# Editing an antibody against a staphylococcal CNA-B domain

The target was the CNA-B domain of a fibrinogen-binding protein from Staphylococcus epidermidis. The site comprised several beta strands and their adjoining loops, faced by the heavy chain (HC) and light chain (LC) of an antibody Fv.

Target sequence: KTYKIGDYVWEDVDKDGIQNTNDNEKPLSNVLVTLTYPDGTSKSVRTDEDGKYQFDGLKNGLTYKITFETPEGYTPTLKHSGTNPALDSEGNSVWVTINGQDDMTIDSGFYQTP

Starting antibody: VH: QVQLQESGPGLVKPSETLSLTCTVSGFSSSNSMDHWVRQAPGKGLEWLGVILSDGDAYYNTPFTSRLTISVDTSKNQFSLKLSSVTAADTAVYYCARSDDLAFDHWGQGTLVTVSS VL: EIVLTQSPDFQSVTPKEKVTITCRASQSIGINLHWYQQKPDQSPKLLIKHASTLQSGIPSRFSGSGSGTDFTLTINSLEAEDAATYYCQQTIMLPMTFGQGTKLEIK

The predicted pose of the binder on its target:
């Protein structure tokens, strides 16, 4: 059995780090998202027109890194969603351990650089 | 509650296969991963490999051609076979379990000596 | 492969002193660093998981801190029974790796 990681990249118009659906949030399409496997290899996708992404084929108990490439003209919101988030020295990345279910909570926000 | 116990021969001849079994008692979940670790006399800990609850195994790079880790769920056991051993494989062998990546349960260890 | 480098390799310490052991990772591992104690002729015992979480049953004089590449194990008031070898470990990248160990002895 394999599992999925996702889900969503958005624009944080008011810079509060809170994902919401009011006038101050919109999906960000075409954001590069990279999955790093436990052996150090990687695979990338881009978010769709609804800001969505996913990776499948992940193994229970193993840990993966999700990296969001910052779109040109944007700055990452400092908060991350997920079950085991940790910032690393390389920026907008989060470590995700598969814990018996899909993790469709790995979201990232960006705001336009002033 | 979770207990691990290594068993197997303590003496193995050079060029032969080292074979060990770890018996696990207590609860297992789909998140449980079972590991083999060894420690040569006077040296540090060396991770050999892991087997996941679905039976997939992953090995430390130097061992990929010689090491097999397998599981027998009907006996609550997992095993190690290390082929073509030399004196460099003399070590205490530990089995260990992780449920959240940290190795919170260890067997007591069994010394395996490779000698002619 | 992630290399974990501990410092010091060996330290002779006096009871009741504060002891600090460091572990440096060759690349960022977030908070995914664990500490073990191993006394002579015994199996390793988990002390601290995920950089700073004290394992159940471990005395509160043990604590851990750090993230990214630099991590610290602290023993705030050393007891005689804390003489042991201490190892750091990362388990999120394969192969999983241990530091080389830090041996503490009582003066």

All structures and binding effects described here were computed and are not experimental findings. Numbering runs sequentially along each chain, and residues without an HC or LC label belong to the target.

At the start, HC Asp54 and HC Asp56 formed salt bridges with Lys59, while HC Ser30 and HC Asn31 hydrogen-bonded to Asn60. HC Leu52 and HC Tyr58 covered Leu62, and the third LC binding loop, CDR-L3, met Pro38, Thr63 and Trp95. Each round was compared with the parent sequence, the best design up to that point.

## Round 1: HC methionine 33 to valine; LC isoleucine 29 to valine, glycine 30 to phenylalanine and isoleucine 92 to leucine

After these edits, the antibody was predicted to bind far more loosely. HC Met33 had rested on Gly61 and LC Ile92 on Thr63 and Trp95, while LC Ile29 and LC Gly30 had only grazed the target. The variant could not be placed reliably, and no single edit could be blamed.

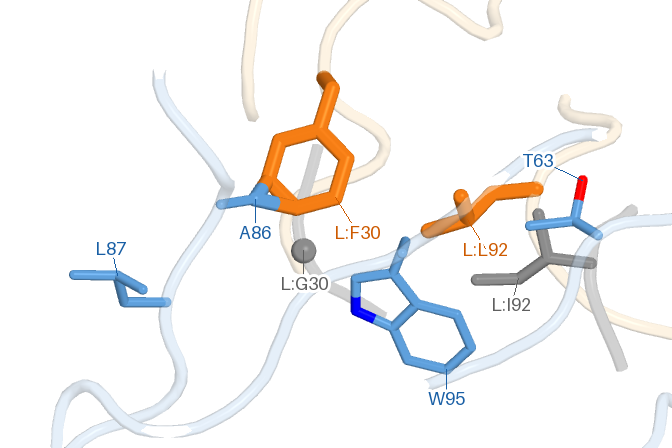
LC isoleucine 92 to leucine and glycine 30 to phenylalanine, with old side chains gray, new ones orange, and target Thr63, Ala86, Leu87 and Trp95 blue. In every panel, a dashed line is a polar contact in that particular model; the text goes by what most predictions agree on, which may be fewer bonds.

## Round 2: HC aspartate 34 to asparagine

The model estimated that this edit left binding about the same. Neither residue made steady target contact, which may explain why removing the charge mattered little, although HC Met33 slipped off Gly61. The parent sequence stayed.

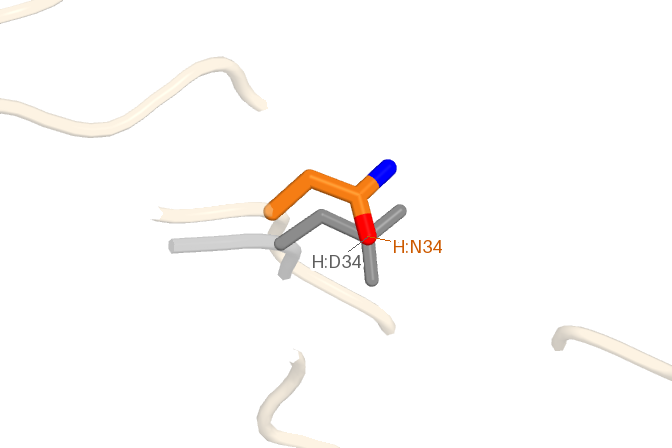
HC aspartate 34 to asparagine, with no target residue close enough to draw.

## Round 3: LC leucine 94 to lysine

This edit greatly weakened predicted binding and was dropped. LC Leu94 had lain against Pro38 and shared a backbone hydrogen bond with it. Lysine yielded no dependable pose, perhaps because its charge was poorly suited to the nonpolar proline ring.

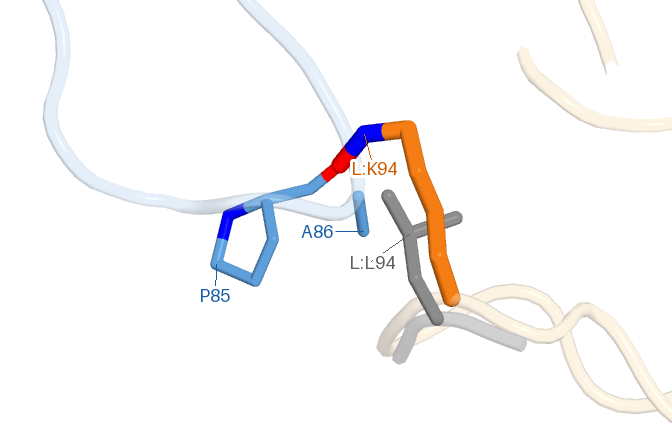
LC leucine 94 to lysine near Pro85 and Ala86, with the old antibody laid onto the new pose.

## Round 4: LC asparagine 32 to leucine

Computed affinity improved over the parent sequence. In CDR-L1, asparagine had brushed Asn84, whereas leucine lightly touched Thr63 and Thr97. A nonpolar side chain may have better suited the threonine methyl groups, though the contacts were faint. The edit was carried forward.

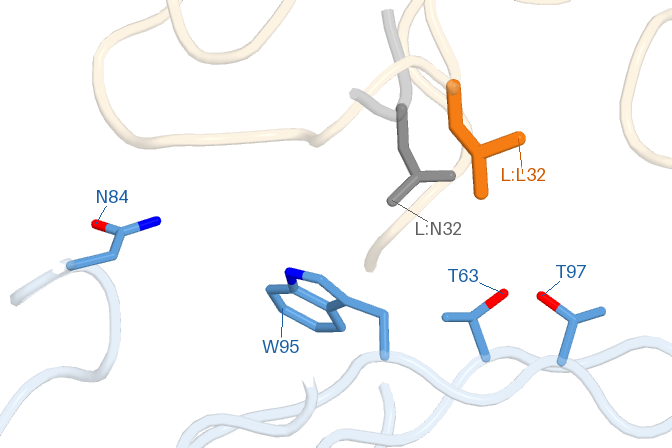
LC asparagine 32 to leucine, with Thr63, Asn84, Trp95 and Thr97.

## Round 5: LC methionine 96 to tyrosine

The prediction was that this edit probably reduced binding. Methionine had no steady target contact, and tyrosine only just reached Leu62. HC Asn31 gained packing against Asn99, as did HC Leu101 against Thr97, so the contacts did not explain a decline. Methionine stayed.

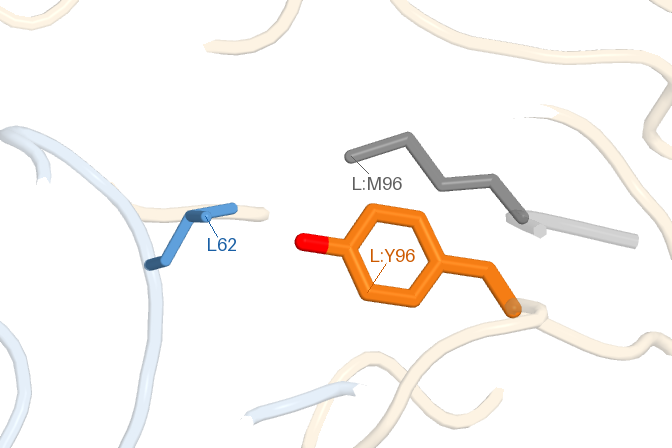
LC methionine 96 to tyrosine beside Leu62.

## Round 6: HC leucine 101 to asparagine

After this edit, the antibody was expected to bind more loosely. Both versions of this CDR-H3 residue skimmed Gly61, Thr63 and Thr97, so the amide may have shed water without finding a partner. HC Asn31 also traded its hydrogen bond to Asn99 for packing, and LC Ile92 lost its contact with Thr63. The edit was set aside.

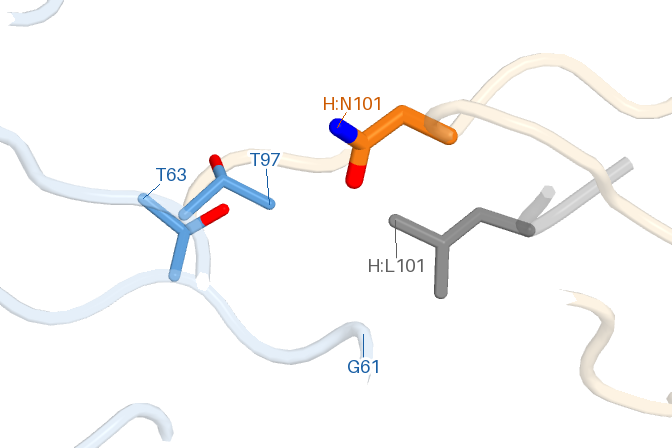
HC leucine 101 to asparagine, with Gly61, Thr63 and Thr97.

## Round 7: LC glycine 30 to phenylalanine

The model estimated that this edit boosted binding. Glycine had made no lasting contact, but the new ring settled against Ala86 and Trp95, plausibly burying more nonpolar surface. It joined the parent sequence. The same edit had appeared in round 1, showing that an unfavorable group can contain a useful member.

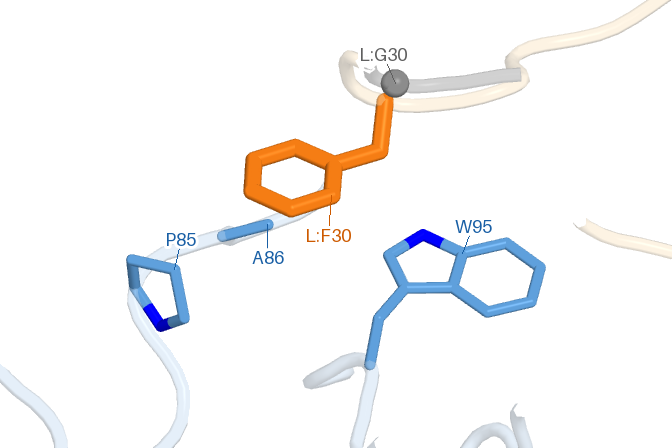
LC glycine 30 to phenylalanine, with Pro85, Ala86 and Trp95.

## Round 8: LC isoleucine 92 to phenylalanine

This edit sharply weakened modelled binding and was not kept. Isoleucine had fitted against Thr63 and Trp95, whereas the variant had no trustworthy placement. The ring may have been too bulky for its surroundings in this parent sequence.

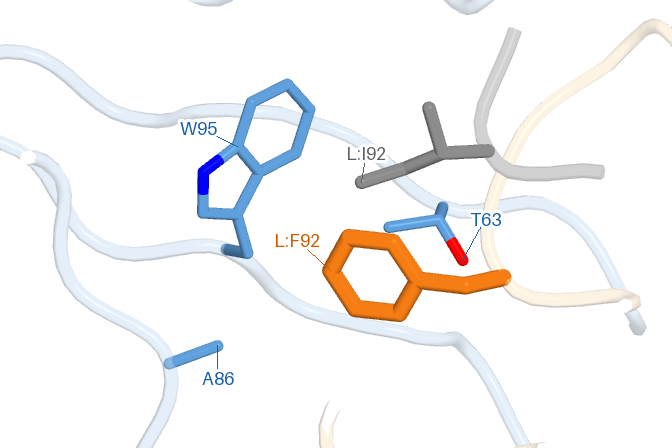
LC isoleucine 92 to phenylalanine, with Thr63, Ala86 and Trp95.

## Round 9: LC methionine 96 to tyrosine, with LC Phe30 present

Computed affinity declined from the parent sequence. Tyrosine again added only a glancing contact with Leu62. Meanwhile, HC hydrogen bonds to Asn60 and Asn99 were lost, along with HC Asp56 packing against Lys59, suggesting that the larger residue disturbed the neighboring chain. Methionine was retained.

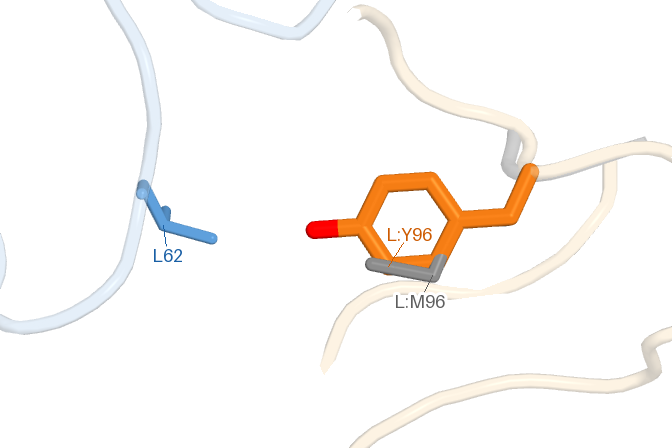
LC methionine 96 to tyrosine, shown with Leu62.

## Round 10: LC isoleucine 92 to leucine

The prediction was reduced binding, so isoleucine stayed. Leucine still met Thr63 and Trp95, and contacts appeared elsewhere with Asn60 and Asn84. However, HC Asp56 lost its packing against Lys59, and HC Tyr58 against Leu62. Moving a side-chain branch may have altered how the whole antibody sat.

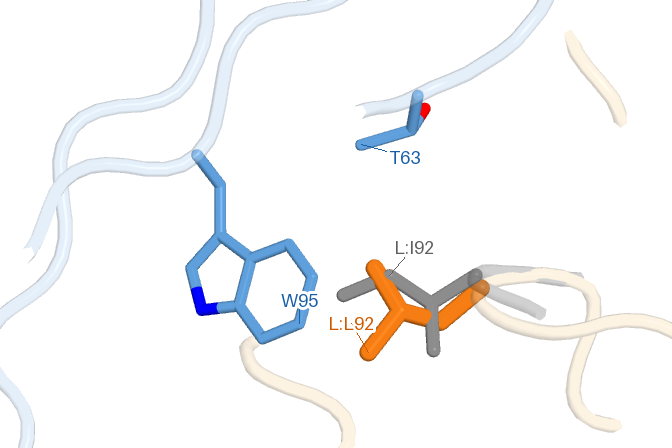
LC isoleucine 92 to leucine beside Thr63 and Trp95.

## Round 11: LC methionine 93 to phenylalanine

After this edit, modelled binding was probably looser. Methionine had grazed Pro38, Asp39 and Gly40, while phenylalanine pressed against Pro38 and Trp95. HC Asp54 gained a backbone hydrogen bond to Lys1, but HC Met33 came away from Leu62, possibly offsetting the gains. The edit was dropped.

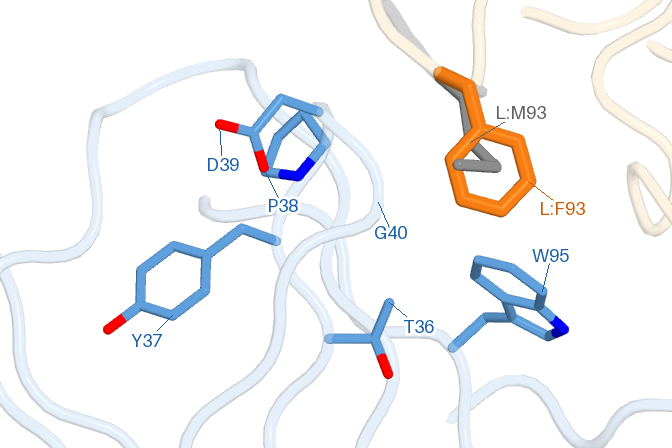
LC methionine 93 to phenylalanine, with Thr36 through Gly40 and Trp95.

## Round 12: HC serine 29 to leucine and leucine 101 to asparagine; LC isoleucine 92 to phenylalanine and methionine 96 to tyrosine

The model estimated that these edits together left binding about unchanged. The pose shifted: HC Asn101 hydrogen-bonded to Thr63, and LC Phe92 lay against Thr63 and Lys65, giving up isoleucine's contact with Trp95. HC Leu29 made no steady contact, and LC Tyr96 brushed Leu62.

LC Phe30 gained packing, but HC hydrogen bonds to Asn60 and Asn99 disappeared, perhaps balancing the benefit. The parent sequence stayed, although three individually unfavorable edits had been tolerated in this group.

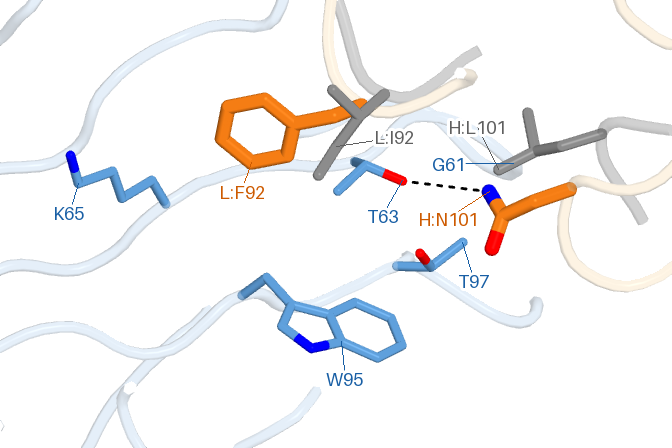
LC isoleucine 92 to phenylalanine and HC leucine 101 to asparagine, with Thr63, Lys65, Trp95 and Thr97.

## Round 13: LC methionine 93 to valine

This edit weakened predicted binding and was discarded. Of methionine's light contacts with Pro38, Asp39 and Gly40, the shorter valine kept only the first. HC Ser30 gained a hydrogen bond to Asn60, but reduced HC packing against Lys59 and Leu62, as in round 10, may have outweighed it.

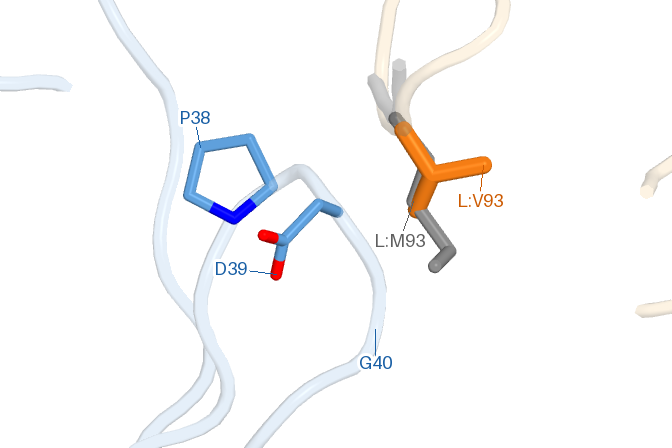
LC methionine 93 to valine, with Pro38, Asp39 and Gly40.

## Round 14: HC leucine 101 to asparagine; LC isoleucine 29 to valine, isoleucine 92 to phenylalanine and methionine 96 to tyrosine

Computed affinity improved over the parent sequence, and all four edits were carried forward. In a shifted pose, HC Asn101 hydrogen-bonded to Thr63 and Thr97, which leucine had merely skimmed. LC Phe92 met Thr63 and Lys65, and LC Tyr96 grazed Leu62. LC Phe30 also reached Lys65 and LC Ile31 covered Trp95, while HC Asn31 gained packing against Asn99 but lost its hydrogen bond to Asn60.

The shift may have given the ring room and the amide partners. This variant differed from round 12 only at position 29 of each chain. Neither position steadily touched the target, so their influence was presumably indirect, and no edit could take sole credit.

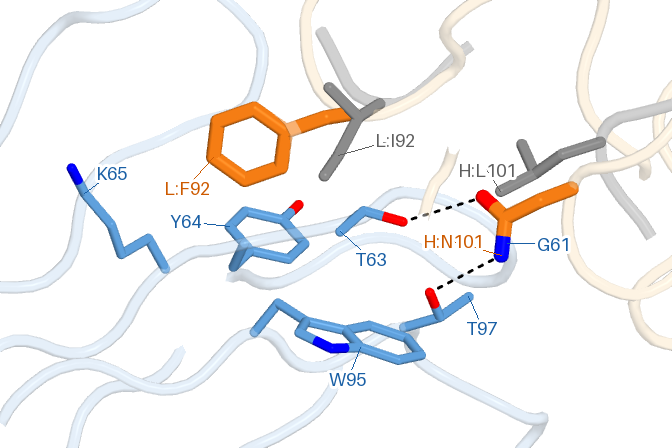
LC isoleucine 92 to phenylalanine and HC leucine 101 to asparagine, with Thr63, Tyr64, Lys65, Trp95 and Thr97.

## Round 15: HC asparagine 101 to leucine; LC leucine 32 to isoleucine, glutamine 55 to glutamate and phenylalanine 92 to leucine

The prediction was a large loss of binding. HC Leu101 could not keep the threonine hydrogen bonds, and LC Ile32 lost leucine's packing against Thr63 and Trp95. LC Leu92 retained Thr63 but exchanged Lys65 for Trp95, while LC position 55 remained out of steady contact. Packing against Lys59 and Leu62 also thinned. The individual effects could not be separated, and none of the edits was kept.

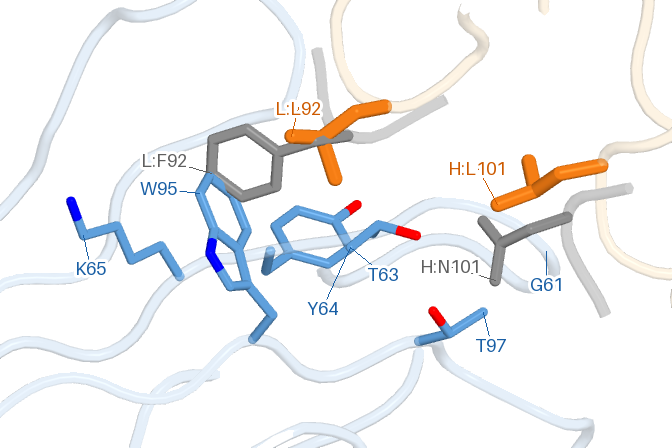
LC phenylalanine 92 to leucine and HC asparagine 101 to leucine, with Thr63, Lys65, Trp95 and Thr97.

## Round 16: LC phenylalanine 30 to tyrosine

After this edit, the antibody was predicted to bind more loosely. Tyrosine kept the contacts with Lys65, Leu87 and Trp95 but exchanged Asp88 and Ser93 for Ala86, and LC Phe92 came off Lys65. The added hydroxyl may have displaced the ring. Phenylalanine stayed.

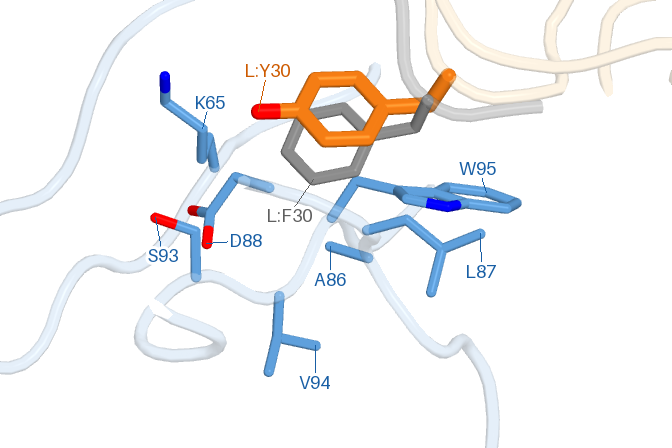
LC phenylalanine 30 to tyrosine, with Lys65, Ala86, Leu87, Asp88, Ser93 and Trp95.

## The resulting design

The round 14 variant was the best overall, with predicted binding far better than at the start.

Final antibody: VH: QVQLQESGPGLVKPSETLSLTCTVSGFSSSNSMDHWVRQAPGKGLEWLGVILSDGDAYYNTPFTSRLTISVDTSKNQFSLKLSSVTAADTAVYYCARSDDNAFDHWGQGTLVTVSS VL: EIVLTQSPDFQSVTPKEKVTITCRASQSVFILLHWYQQKPDQSPKLLIKHASTLQSGIPSRFSGSGSGTDFTLTINSLEAEDAATYYCQQTFMLPYTFGQGTKLEIK

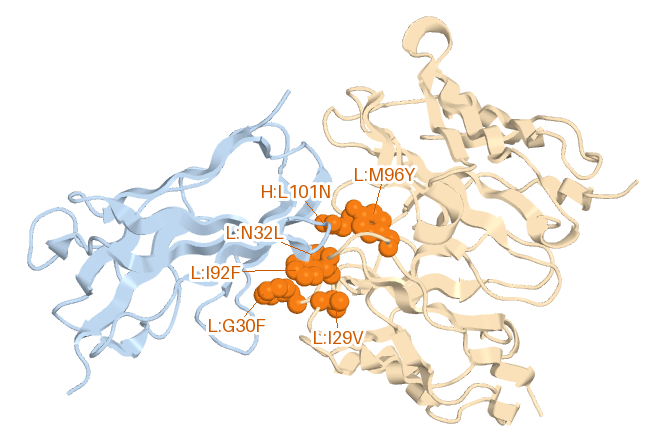
The final complex, with the target pale blue, the antibody pale orange and side chains that differ from the start as orange spheres.

## What the predictions favored

The favored design held the target's Lys59 to Leu62 stretch through its HC: acidic residues at 54 and 56 for Lys59, polar residues at 30 and 31 for Asn60 and Asn99, and nonpolar or aromatic side chains at 33, 52 and 58 around Leu62.

On the LC, the predictions favored phenylalanine at 30 and leucine at 32 against Trp95, leucine at 94 against Pro38, and flexible methionine at 93. HC Asn101 between the threonines and LC Phe92 against Lys65 were favored only as a set with LC Val29 and LC Tyr96.

The models argued against lysine at LC 94, tyrosine at LC 30, leucine at LC 92, and valine or probably phenylalanine at LC 93. They also disfavored introducing HC Asn101, LC Phe92 or LC Tyr96 alone.